User: The target is an HTH iclR-type domain-containing protein from Alphaproteobacteria.

Target sequence: MFWRALEQLHHWERENLPGADTAVGNEVLVWLLKSKSRPRPLKDLYRSSRFSEPTIRNCLKEFATLGFASIVSNGHDMRSRFALATPKLEVTVAEYRQRFQQVAELARAEAATRPSTSLPPQNSDVPGG

Starting minibinder: MNLSDEEFEKELSKLSYPERREIKKALADLKKALINMDDEDSVIEVIVAAMKVNFLINKYIKR

Modelled complex:
Amino acid sequence: MFWRALEQLHHWERENLPGADTAVGNEVLVWLLKSKSRPRPLKDLYRSSRFSEPTIRNCLKEFATLGFASIVSNGHDMRSRFALATPKLEVTVAEYRQRFQQVAELARAEAATRPSTSLPPQNSDVPGG
Amino acid sequence: MNLSDEEFEKELSKLSYPERREIKKALADLKKALINMDDEDSVIEVIVAAMKVNFLINKYIKR
């Protein structure tokens, strides 16, 4: 059951988050999520990434076209650009959290009680990890 | 694609030992993050862990 619920979340992620199927998309998305409350210069991402700057820029452009990211320039350094998560991305993350809470509740319930009423126990030795 | 836990373990058994350990570690980390999820920062950690699991599955199993 845990794996099936996780696969359903994976399917949802593919349909709702750009770049979910690529390593560069995952890296950019994680970077944006960690930058949500304060913009960070794109040069920090380029410097820390194994991907080329053009590859990252293309990914960010796709995110921006779909409304998940905003690319802004620092008014004092025109070569310095920042990326921000948009309200659309924040809403999407809130839905993601909601879906994860349902999965977490299933995992806690199965760990806390083995005697399900009408169904067989759903693997009381769920990998703890 | 919907895999049972048994079908998932069968797919894992087709991988090299290091690849299988990497996925199992990521799954364990995700489960710990899910159990401890309570605020906005811990939600980001769950998302990061889930994306790593998905990335590894796509890389080694689904490509």

All structures and binding effects discussed here are computed, not measured. What does V46I+I47P do in the first round?

Reply: It is predicted to bind more weakly, so the starting design remains the incumbent. In the binder's third helix, V46 rests against target F100, and I47 against target V93 and Y96. The variant cannot be placed reliably. Proline lacks the backbone NH that a helix needs, making it the likelier culprit.

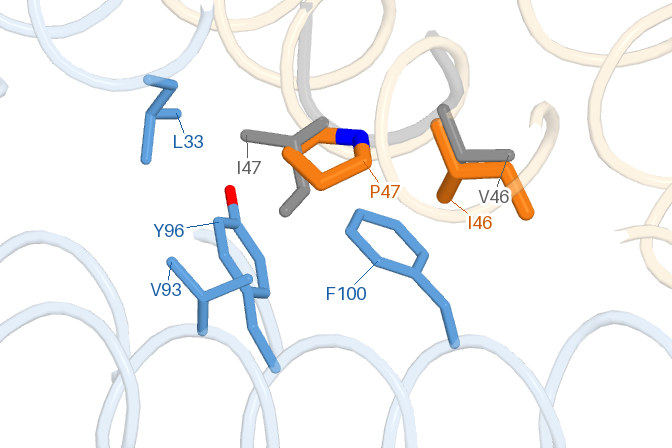
I47P and V46I are overlaid on the earlier pose, with old side chains gray, new ones orange, and target L33, V93, Y96 and F100 blue. Each close-up shows one of several predicted models, with close polar atoms joined by dashes; only those that persist from model to model count as bonds in the text.

User: What about L27I+I35V, in the second helix?

Reply: Predicted binding is about the same, and the incumbent stays. Either isomer at binder position 27 lies against target W3. Binder I35 makes a backbone hydrogen bond to target R108, whereas valine only grazes that residue, at no evident cost.

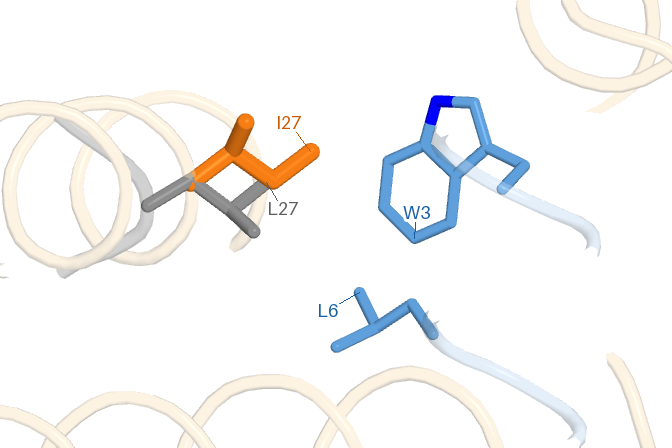
L27I is shown beside target W3 and L6.

User: How does L3A+L27N+L34E fare?

Reply: The modelled interface deteriorates, and the set is dropped. Originally, binder L3 brushes target R4 and E7, L27 meets target W3, and L34 nestles among target F2, F100 and A104. No dependable pose emerges for the variant. Burying glutamate in that nonpolar patch could be costly, though the other mutations may share the blame.

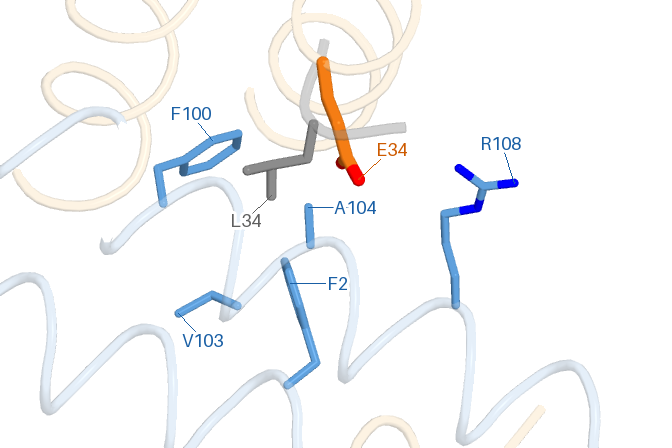
L34E appears among target F2, F100, V103, A104 and R108.

User: And D5E+V46I+V48I?

Reply: It is level by the score and is not kept. In the first helix, binder E5 now leans on target W3, which also gains packing from binder M1 and a backbone hydrogen bond from binder L3. The isoleucines preserve the contacts with target F100 and V30, while binder A50 loses F100. Tolerance of V46I here supports suspecting the proline earlier.

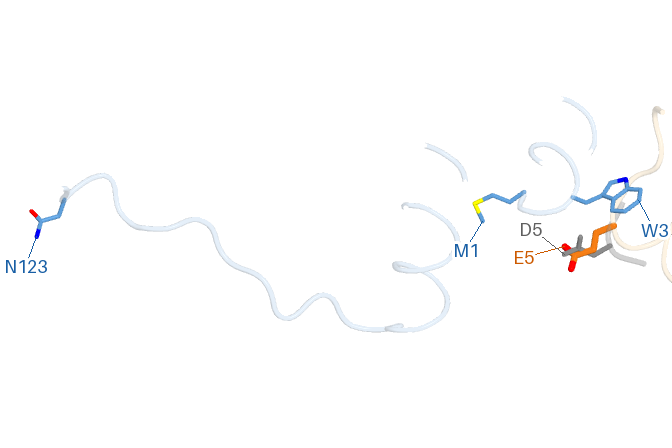
D5E is drawn with target M1, W3 and N123.

User: What does the loop mutation D38G do?

Reply: The modelled interface is about as good as before, so D38 stays. This binder position hydrogen-bonds to target R97 through its backbone, which glycine can do too. Binder N54 loses its hydrogen bond to target E13 without a clear penalty.

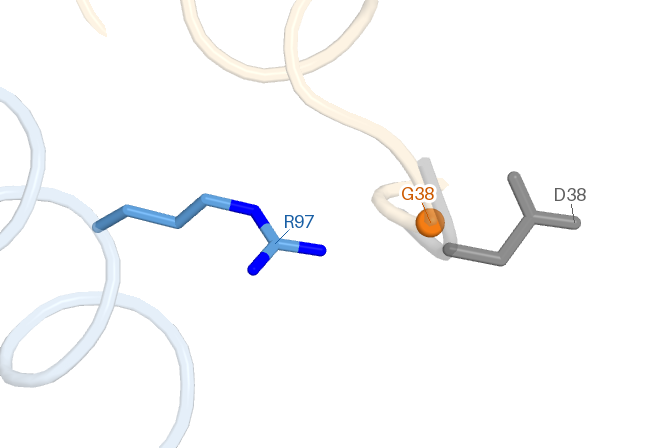
D38G is shown next to target R97.

User: Does S4A matter?

Reply: Predicted binding hardly moves, and the incumbent stands. Serine and alanine both merely skim target W3 from the binder's opening loop, so the hydroxyl probably adds little. Binder L27 also stops packing against W3.

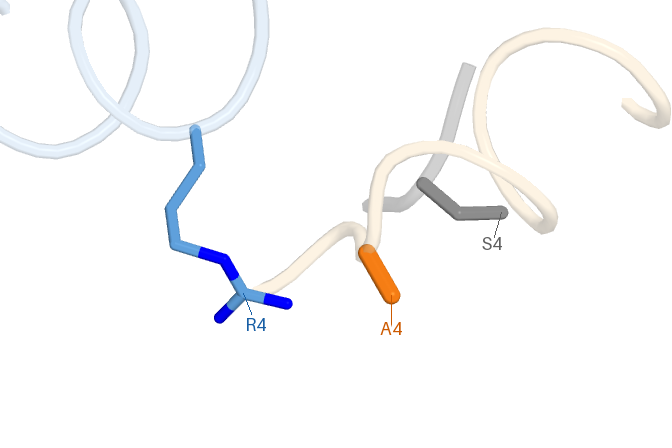
S4A appears near target R4.

User: What happens with L34Y?

Reply: It is inferior by the score and is discarded. Binder L34 fits against target F2, F100 and A104, but the tyrosine variant has no trustworthy placement. This lone mutation shows that the position is sensitive, plausibly because the patch cannot accommodate a larger, rigid ring with a polar tip.

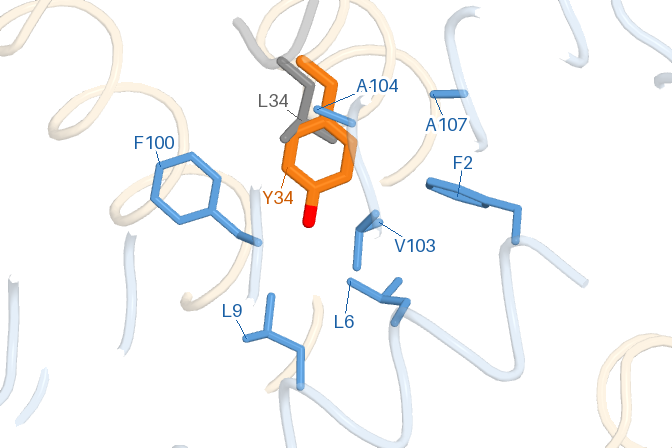
L34Y is shown with target residues including F2, L6, F100 and A104.

User: How about I35T?

Reply: It roughly ties with the incumbent, which stays. Threonine gives up the backbone bond to target R108 and finds no lasting partner. Binder L34 also loses target A104, and binder N54 its bond to target E13, suggesting these contacts are dispensable in this design.

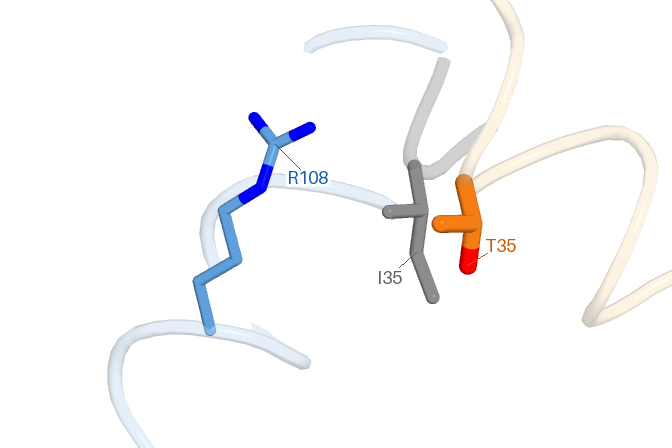
I35T is drawn beside target R108.

User: And L3H?

Reply: Expected binding is essentially unchanged, and L3 is retained. The leucine only brushes target R4 and E7 from the binder's opening loop, and histidine makes no persistent contact, so there seems little to lose.

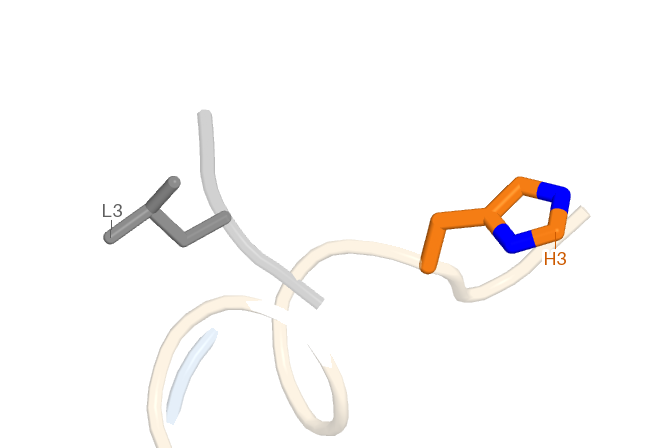
L3H is shown with the old binder overlaid on the new pose and no target residue near enough to draw.

User: What comes of A28V+I47M+N58E?

Reply: The result is comparable by the score, so none carries forward. Binder M47 keeps target Y96 and trades V93 for L29 and L33, apparently an even exchange of nonpolar contacts. Binder position 28 stays off the interface, and position 58 loses a faint touch on target H10.

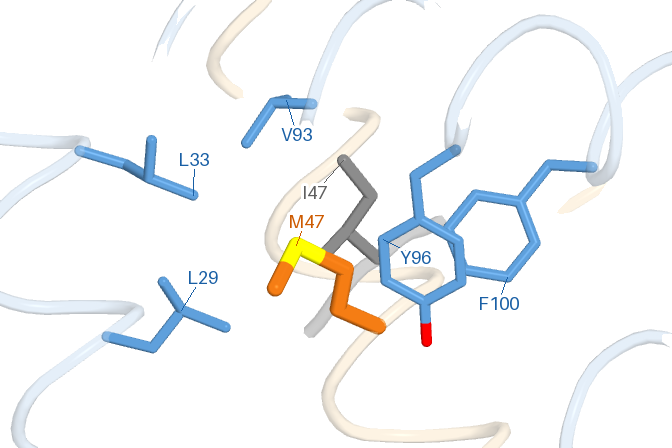
I47M appears among target L29, L33, V93, Y96 and F100.

User: What does A50K do, in the third helix?

Reply: It is predicted to bind far more tightly and becomes the incumbent. Alanine reaches only target F100, whereas lysine extends along target L6, L9, E13 and F100 and forms a salt bridge with E13. Its hydrocarbon stem probably fills space that alanine leaves empty while delivering a positive charge to the acid. Elsewhere, binder D5 gains a hydrogen bond to the backbone of target F2, and binder M37 and I47 gain packing against target R97 and F100, respectively.

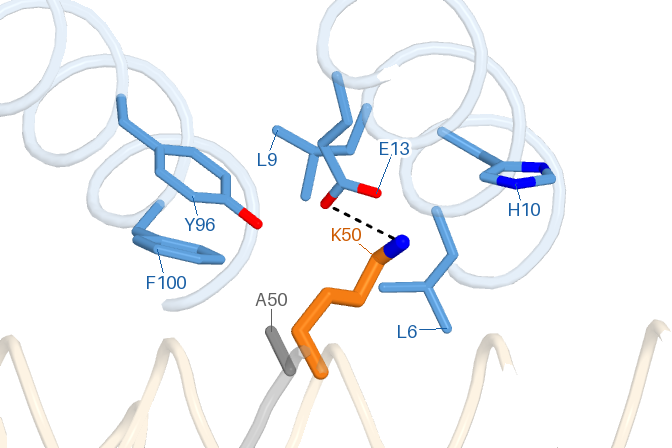
A50K is shown with target L6, L9, H10, E13, Y96 and F100.

User: How does L12H+I35M+V43K compare with that?

Reply: The modelled interface deteriorates sharply, leaving the A50K design in place. Binder position 12 has no stable target contact either way, M35 sits closer against target R108, and K43, like valine, lies against target R97. Although binder K62 gains a salt bridge to target E7, binder D5, D38 and I47 lose their links to target F2, R97 and F100, respectively. Repulsion between lysine and R97 is a plausible cause, but this round does not isolate it.

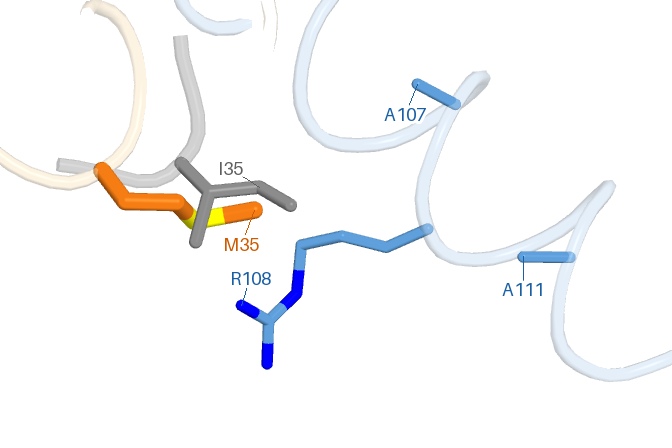
I35M is drawn with target A107, R108 and A111.

User: What about D5E+V43L?

Reply: This pair is superior by the score and joins A50K in the incumbent. Binder L43, longer than valine and uncharged, keeps target R97 and also reaches F100. Binder D5 hydrogen-bonds to the backbone of target M1, F2 and W3 but sits near the like-charged target E110; E5 instead rests on M1 and W3. Binder L3 gains packing and a backbone bond with target W3, while binder M37 loses target R97. D5E appeared earlier in a neutral set, which hints at leucine as the contributor without proving it.

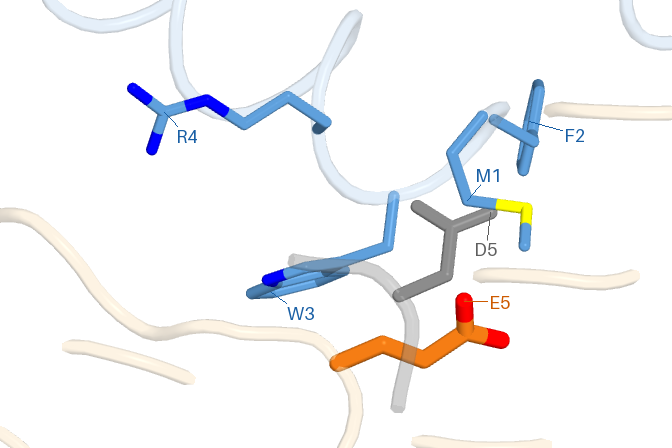
D5E appears beside target M1, F2, W3 and R4.

User: And V46F+K50H?

Reply: It is predicted to bind far more weakly and is rejected. Both binder positions contact target F100 in the incumbent, and the variant yields no reliable pose. Histidine is shorter than lysine and mostly neutral, so it probably sacrifices the salt bridge to target E13, while phenylalanine may crowd F100. Either or both could be responsible.

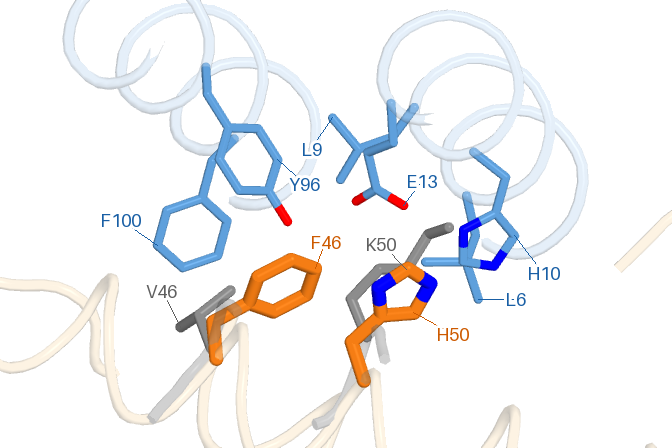
K50H and V46F are shown with target L6, L9, H10, E13, Y96 and F100.

User: What follows from N2G+N54Y+N58R?

Reply: The modelled interface improves, and all three enter the incumbent. In the third helix, binder Y54 exchanges asparagine's hydrogen bond to target E13 for one to E7 and lays its ring against target L6, E7 and H10. Binder position 58, previously unengaged, now pairs with target D21 through a salt bridge and a hydrogen bond to its backbone. Binder position 2 still only grazes target E7, so the other two mutations look more important, though none is tested alone.

Binder I44 also gains packing on target V30, and binder I47 and K50 gain hydrogen bonds to target N26 and H10. In return, binder L3, L34 and I47 lose packing against target W3, V103 and F100, respectively.

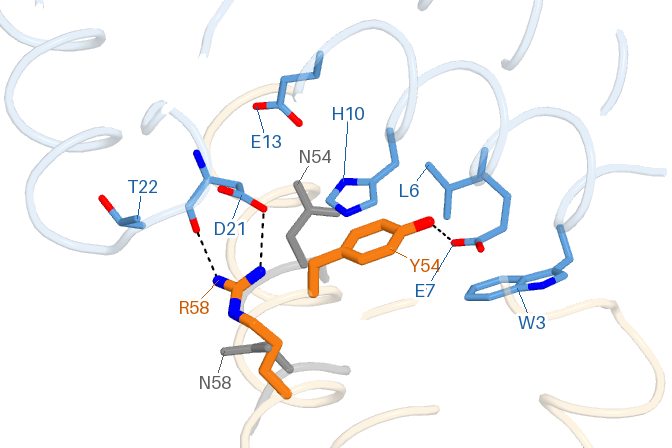
N54Y and N58R are drawn with target W3, L6, E7, H10, E13, D21 and T22.

User: What does I35V do on this background?

Reply: Predicted binding stays about level, so I35 remains. Both branched side chains lie against target R108, suggesting that isoleucine's extra carbon matters little.

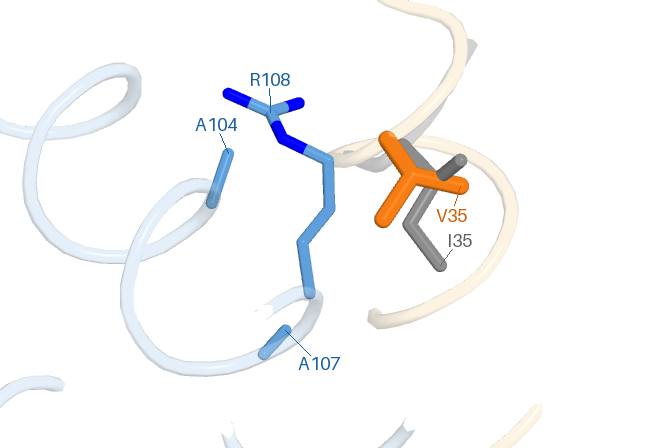
I35V is shown near target A104, A107 and R108.

User: Which design is best overall, and what does this target want?

Reply: The best carries N2G+D5E+V43L+A50K+N54Y+N58R. It is predicted to bind far more tightly than the start, with a confidently modelled interface.

Final sequence: MGLSEEEFEKELSKLSYPERREIKKALADLKKALINMDDEDSLIEVIVAKMKVYFLIRKYIKR

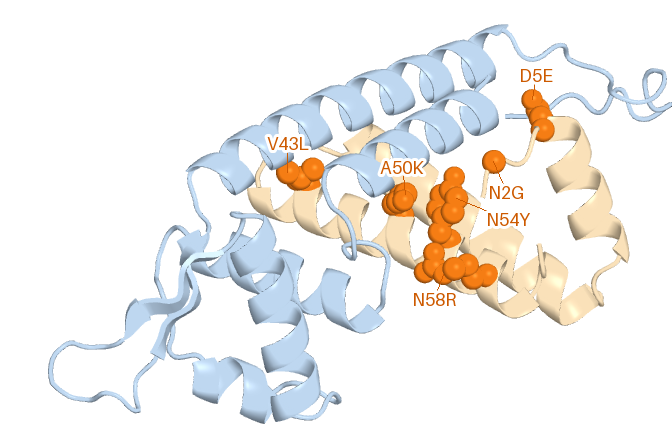
The whole final complex shows the target in pale blue, the binder in pale orange, and side chains that differ from the start as orange spheres.

The predictions favor a nonpolar core around target F100, supplied by binder L34, M37, L43 and V46. Nearby, binder I44 and I47 cover target V30, L33 and Y96, while binder E5, F8 and I57 surround target W3. The clearest single gain is lysine at binder position 50, which packs against target F100 while pairing with E13. Leucine at 43, tyrosine at 54 against target H10 and arginine at 58 facing target D21 are also favored, though only as parts of combinations.

Binder positions 3, 4, 35 and 38 tolerate the single substitutions tried. The predictions argue against tyrosine at 34 and, less certainly because the mutations come in groups, against polar replacements at 27 and 34, positive charge at 43, an aromatic ring at 46, proline at 47 and histidine at 50.